# Side-chain changes in a nanobody against a HAT dimerisation domain protein

Target, a HAT C-terminal dimerisation domain-containing protein from Rhizophagus irregularis: MDSEIRQKINREVRNNVLSEEFWEMANLITKFLEPMVVALKLFESDSSTLSTVYSNFKKLMNKVSEISCNFSDNIQQLIQKRWEYSYHPVMMVAYMLDPRFLEESKDADIEAIGYTEFTEFANKRFGREESIKLFAELVTFRQKNSPYDNETIWLSSSVLNSSIWWQTWPKSELQQLAIKILSILMSSAAAERKFSTFGFIHNKIRNRLQNDRVKKLVFIYGNLWIHKGV

Starting nanobody: QVQLQESGGGLVQAGGSLRLSCAASGNTFSRFSMGWYRQAPGKEREFVAAISSDGSTFYADSVKGRFTISRDNAKNTVYLQMNSLKPEDTAVYYCASTPFFYWGQGTQVTVSS

The two are predicted to dock like this:
Amino acid sequence: MDSEIRQKINREVRNNVLSEEFWEMANLITKFLEPMVVALKLFESDSSTLSTVYSNFKKLMNKVSEISCNFSDNIQQLIQKRWEYSYHPVMMVAYMLDPRFLEESKDADIEAIGYTEFTEFANKRFGREESIKLFAELVTFRQKNSPYDNETIWLSSSVLNSSIWWQTWPKSELQQLAIKILSILMSSAAAERKFSTFGFIHNKIRNRLQNDRVKKLVFIYGNLWIHKGV
Amino acid sequence: QVQLQESGGGLVQAGGSLRLSCAASGNTFSRFSMGWYRQAPGKEREFVAAISSDGSTFYADSVKGRFTISRDNAKNTVYLQMNSLKPEDTAVYYCASTPFFYWGQGTQVTVSS
């Protein structure tokens, strides 16, 4: 009698835990949450620069687009809508100037639009004549042509703050612009405002789980999955 | 949120012209740079033209002087006027927006010799 009741309770728990659909949902939630947590931590940091924010948001969208499921399009649209609200063209300018992201930003899909954003920014700020000179120097920098040909300085980009890294080159108009742009930080209040949709997306995923017991197990297994590589 | 829809593709003889359109949804279209890209069968996607929010343009060398990109912010639309078309212009043409994560579905352009 006592063992029959225990078997019924254990069978209900076992069926939930052994469900292939349960584990597929747990794995999916982990894949969405991990990159969002990383991005949120960076955007809440007082030391996050515009180029770092841009690079990590690009990584977030790439990871989310790799997930094949029936609600991934809805999640992508919510993230894209929030990014559209938060995006400023100066973020692309910072990304194009940051030596840490030089190879990323040479992607053919990005580089041409990045040049367009840069020339518009420079033209508005300095006028057409100076914009042409800055653009020519930008191309020289991005190709690592002289004077930007010191390999030791390029290798130091992995250990130096990018604004300080630019100070190691001879004085130039581009150098002075890069130092200023790469020093711009995201505020904690701006980061919270920009990523309030992240909290909404997280709650929407949790609300699709209609069984409270399943919701608890999914979060437990999601956390175990996150630590798999440790 | 920006959603992009290309149109205006089709079959045209070499030396002919086509005008591609990219309709964008969303009330922030005027803030973003727009671009056209193309992909021929078995080749990587390549850049064609870009236009900034304030109208600055940039072109791939292969299309300079033949193609003109423009935008109409009142209609949330970007255009690609393609003149003097060549068989090597045959591709699926994609519209893109900054941030670079917004892509359209593409429109086929076929240039017969």

The site is mostly helical. On the target, Gln80, Trp83, Glu84 and Tyr87 face the binder's CDR1 and CDR3, Asp109 meets its framework, and the helix from Ala112 to Lys124 runs past CDR2. Numbering is sequential along each chain, not by an antibody scheme.

All structures and binding effects here are predicted, and none is an experimental result. Each step modifies the incumbent, the best design so far, and is compared with it.

## CDR2 and the target helix

The first step combines binder Phe58 to Gly with Phe100 to Ile. Phe58 rests against target Ala112, Tyr115 and Phe135, while Phe100, in CDR3, has no stable partner. The pair comes out far behind in the prediction, with no reliable placement on the target. Losing the Phe58 ring may matter, but the two changes are not separated.

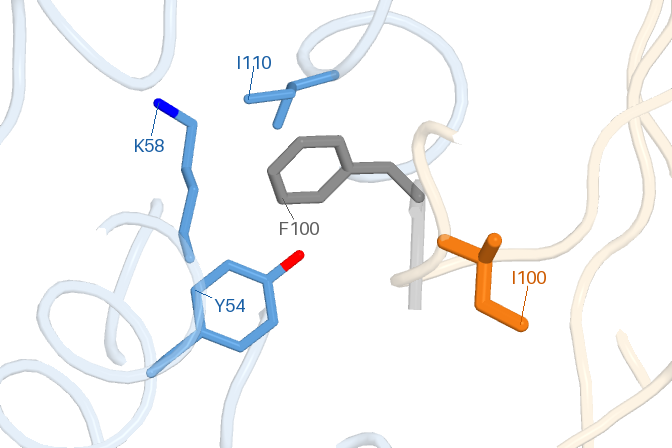
Binder Phe100 to Ile, overlaid on the earlier pose near target Tyr54, Lys58 and Ile110, with the old side chain gray, the new one orange and target residues blue. Each close-up shows one of several predicted models, with close polar atoms joined by dashes; the text counts only contacts that most of the models share.

Next comes binder Asp54 to Glu. The aspartate lies against target Lys124 and the like-charged Glu120. The predicted effect is positive, and Glu54 is carried forward. Although still near Glu120, it forms a salt bridge with Lys124, probably because the extra methylene extends its reach. Binder Ser56 gains a hydrogen bond to Glu120 as Ser53 loses one.

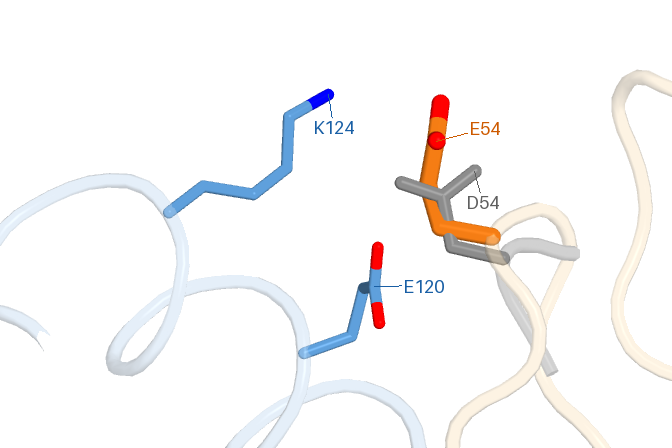
Binder Asp54 to Glu beside target Glu120 and Lys124.

## CDR3, CDR1 and the surface around Glu84

Binder Phe100, still without a consistent contact, now changes to Ile alone. This comes out behind in the prediction. Ile100 does touch target Ile110, so a new hydrophobic contact is not necessarily a gain.

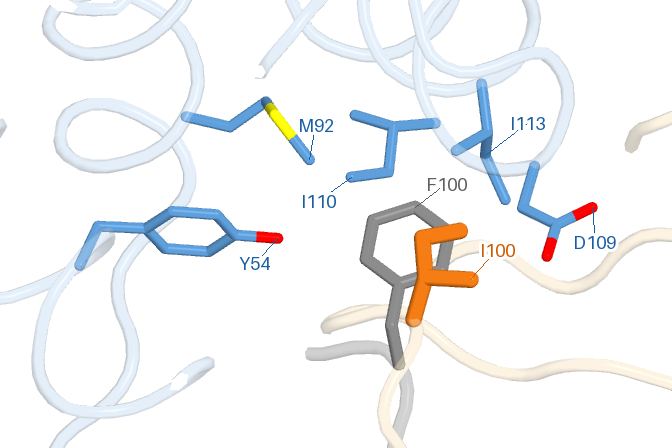
Binder Phe100 to Ile near target Tyr54, Met92, Asp109, Ile110 and Ile113.

Phe100 to Tyr adds a hydroxyl to the same ring. The predicted effect is negative. Tyr100 meets target Gln80 and hydrogen-bonds to Glu84, while binder Phe58 loses contact with Ala112, suggesting a shift that may offset the new bond.

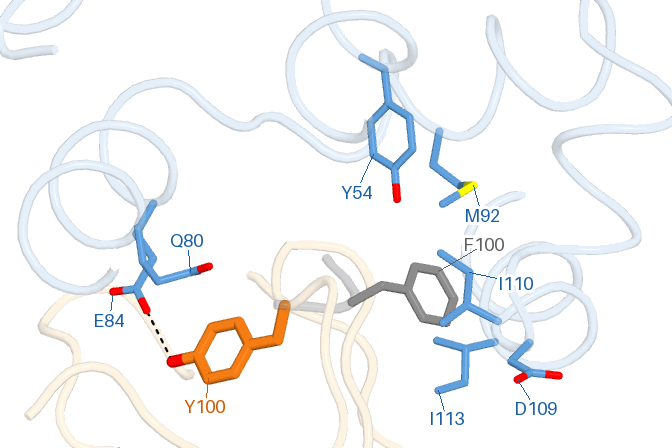
Binder Phe100 to Tyr among target residues including Gln80, Glu84 and Ile110.

In CDR1, binder Thr28 to Asp replaces a residue hydrogen-bonded to target Glu84. The prediction is essentially level, and the incumbent stays. Asp28 has no lasting contact, but binder Asn27 takes up a bond to Glu84, which may compensate.

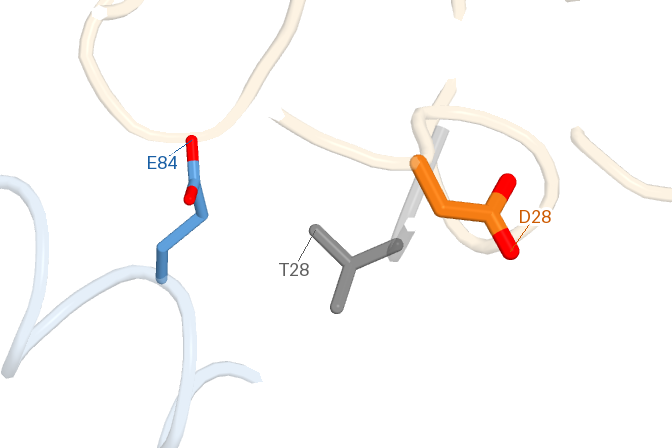
Binder Thr28 to Asp beside target Glu84.

The following step pairs binder Phe58 to Val, at the Ala112, Tyr115 and Phe135 patch, with Gln at the unpartnered Phe100. The variant comes out behind in the prediction. Val58 only grazes target Thr116 and Gln100 lies against Gln80, while binder Thr98 and Pro99 gain hydrogen bonds to Glu117 and Gln80. Lost aromatic packing could explain the result, but either change may be responsible.

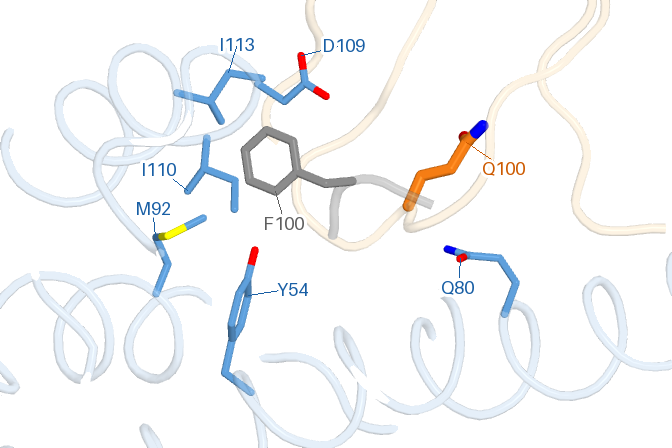
Binder Phe100 to Gln near target Gln80, Met92, Ile110 and Ile113.

Binder Phe101 to Ala removes another CDR3 ring with no regular target contact. The predicted effect is strongly negative, and no dependable pose emerges. The contacts do not explain this, though the ring may help shape the loop.

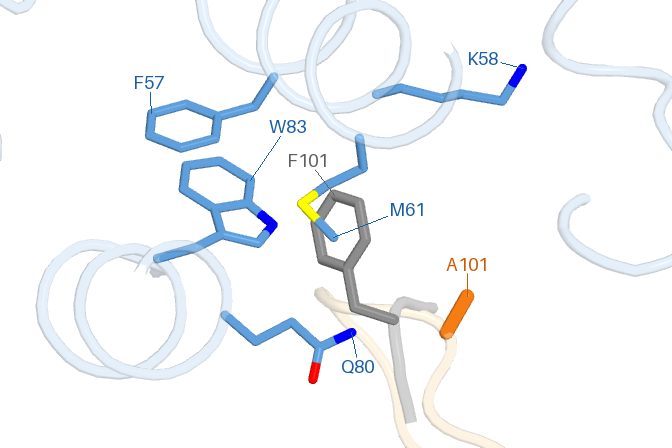
Binder Phe101 to Ala, overlaid on the earlier pose near target Phe57, Lys58, Met61, Gln80 and Trp83.

## Around target Glu120 and Lys58

Binder Ser56 to Ile replaces a CDR2 residue that touches and hydrogen-bonds to target Glu120. It comes out ahead in the prediction and joins the incumbent. Ile56 lies across Thr116, Thr119 and Glu120, and binder Ser53 bonds to Glu120 again. The larger nonpolar side chain probably covers more of the helix while its neighbour supplies the polar contact.

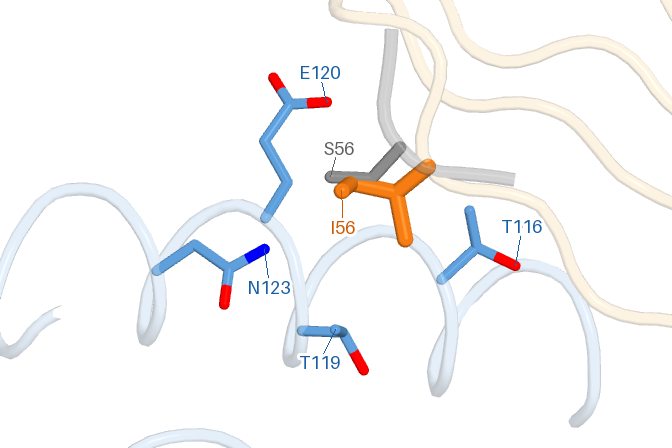
Binder Ser56 to Ile against target Thr116, Thr119, Glu120 and Asn123.

Binder Ser53 to Gly is then combined with Phe101 to Glu. Ser53 bonds to target Glu120, and in this incumbent Phe101 sits against Met92, Asp109, Ile110 and Ile113. The predicted effect is positive, and both changes are kept.

Gly53 makes little contact with Glu120. Glu101 occupies a different patch, lying against Phe57 and Met61, with a salt bridge to Lys58 and a backbone hydrogen bond to Gln80. Binder Ser33 and Ser52 also gain contacts with Thr116, which Ile56 leaves. The charge pairing is a plausible benefit, but this step cannot apportion credit.

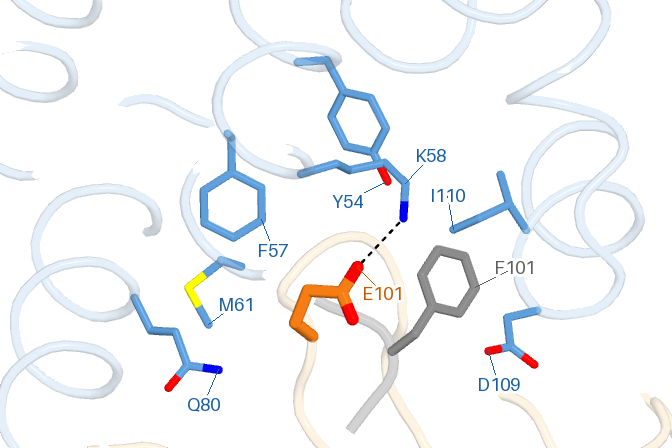
Binder Phe101 to Glu with target Phe57, Lys58, Met61, Gln80, Asp109 and Ile110.

## Positions 53, 54, 58 and 101

Binder Gly53 to Ser is tested with Phe58 to Gly. The glycine only brushes target Glu120, whereas the ring covers Tyr115, Thr116 and Phe135. The prediction puts the pair far behind, without a trustworthy pose. Either change could account for this.

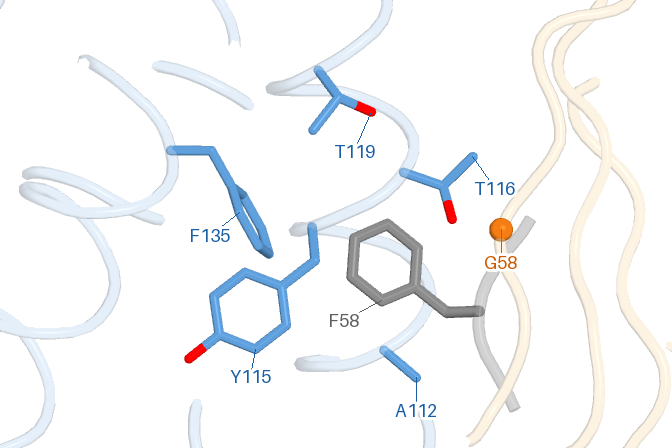
Binder Phe58 to Gly near target Ala112, Tyr115, Thr116, Thr119 and Phe135.

Binder Glu54 to Gly and Glu101 to Phe together replace the salt-bridge partners of target Lys124 and Lys58. The predicted effect is negative. Gly54 retains only a backbone bond to Glu120, Phe101 finds no steady partner, and binder Thr98 lets go of Asp109. The missing charge pairs are a likely cause, with their shares unresolved.

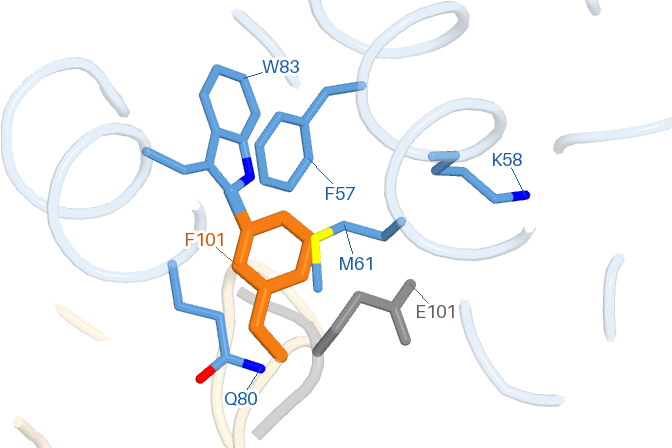
Binder Glu101 to Phe near target Phe57, Lys58, Met61, Gln80 and Trp83.

Gly53 to Ser is next made alone, restoring a side chain where the binder only skims target Glu120. It comes out far behind in the prediction, even though Ser53 hydrogen-bonds to Glu120. The contacts give no reason, but glycine may permit a backbone shape or close approach that suits this incumbent.

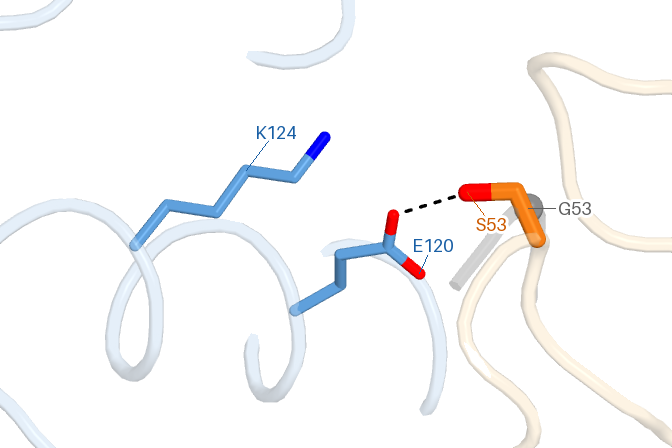
Binder Gly53 to Ser beside target Glu120 and Lys124.

Another step joins Gly53 to Ser with Glu54 to Gly, changing both the light contact with target Glu120 and the partner of Lys124. Here the predicted effect is strongly negative. Ser53 hardly reaches Glu120, the salt bridge disappears, and binder Ser33 and Ser52 lose Thr116. A glycine one position along evidently does not offset Ser53.

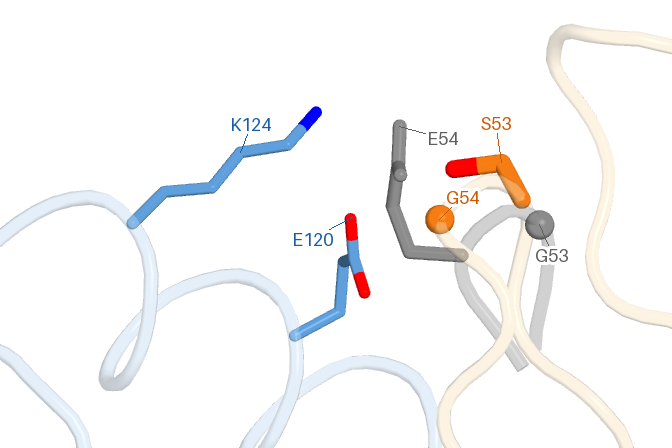
Binder Gly53 to Ser and Glu54 to Gly beside target Glu120 and Lys124.

Binder Glu101 to Phe, on its own, replaces the residue contacting target Phe57, Lys58, Met61 and Gln80. The variant comes out behind in the prediction. The ring returns to Asp109, Ile110 and Ile113, while binder Ser33 loses Ile113 and Thr116, and Phe58 loses Phe135. This isolates a contribution from Glu101, probably through the Lys58 salt bridge and the loop placement that accompanies it.

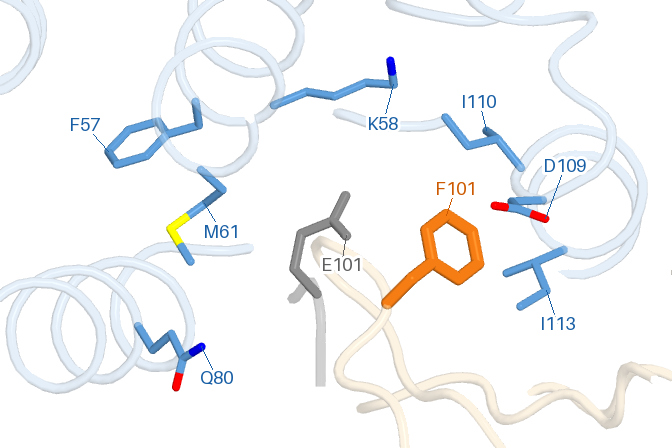
Binder Glu101 to Phe with target Phe57, Lys58, Met61, Gln80, Asp109, Ile110 and Ile113.

## The interface as a whole

The best design carries Ser53 to Gly, Asp54 to Glu, Ser56 to Ile and Phe101 to Glu. It comes out far ahead of the start in the prediction, with a confidently modelled interface.

Final nanobody: QVQLQESGGGLVQAGGSLRLSCAASGNTFSRFSMGWYRQAPGKEREFVAAISGEGITFYADSVKGRFTISRDNAKNTVYLQMNSLKPEDTAVYYCASTPFEYWGQGTQVTVSS

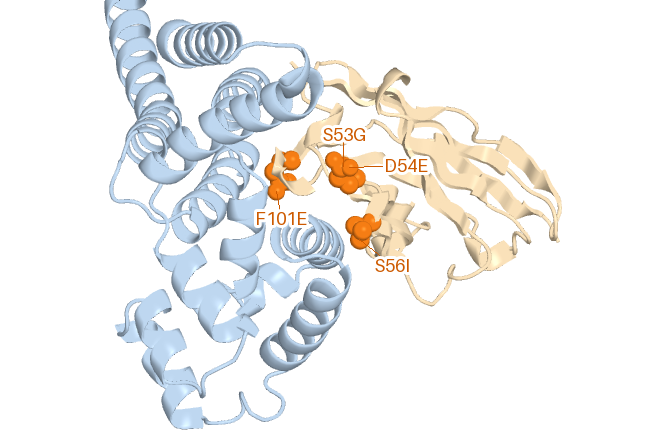
The final complex, with the target pale blue, the binder pale orange and the side chains that differ from the start as orange spheres.

The predictions favor glutamates at binder positions 54 and 101, long enough to pair with target Lys124 and Lys58. They also favor nonpolar Ile56 against Thr119 and Glu120, and, in this final background, glycine at 53.

Phenylalanine is preferred over Ile or Tyr at 100, where it finally lies against target Trp83, Glu84 and Tyr87. Keeping Phe58 against Tyr115, Thr116 and Phe135 also looks prudent, although it is never changed alone. Unchanged polar residues complete the modelled interface: binder Arg31 bonds to the backbone of Glu84 and Tyr87, Ser33 and Ser52 to the helix, and Tyr37 and Arg45 to Asp109.

The predictions argue against alanine at 101, against restoring Ser53, and against judging a change by one added hydrogen bond or hydrophobic contact.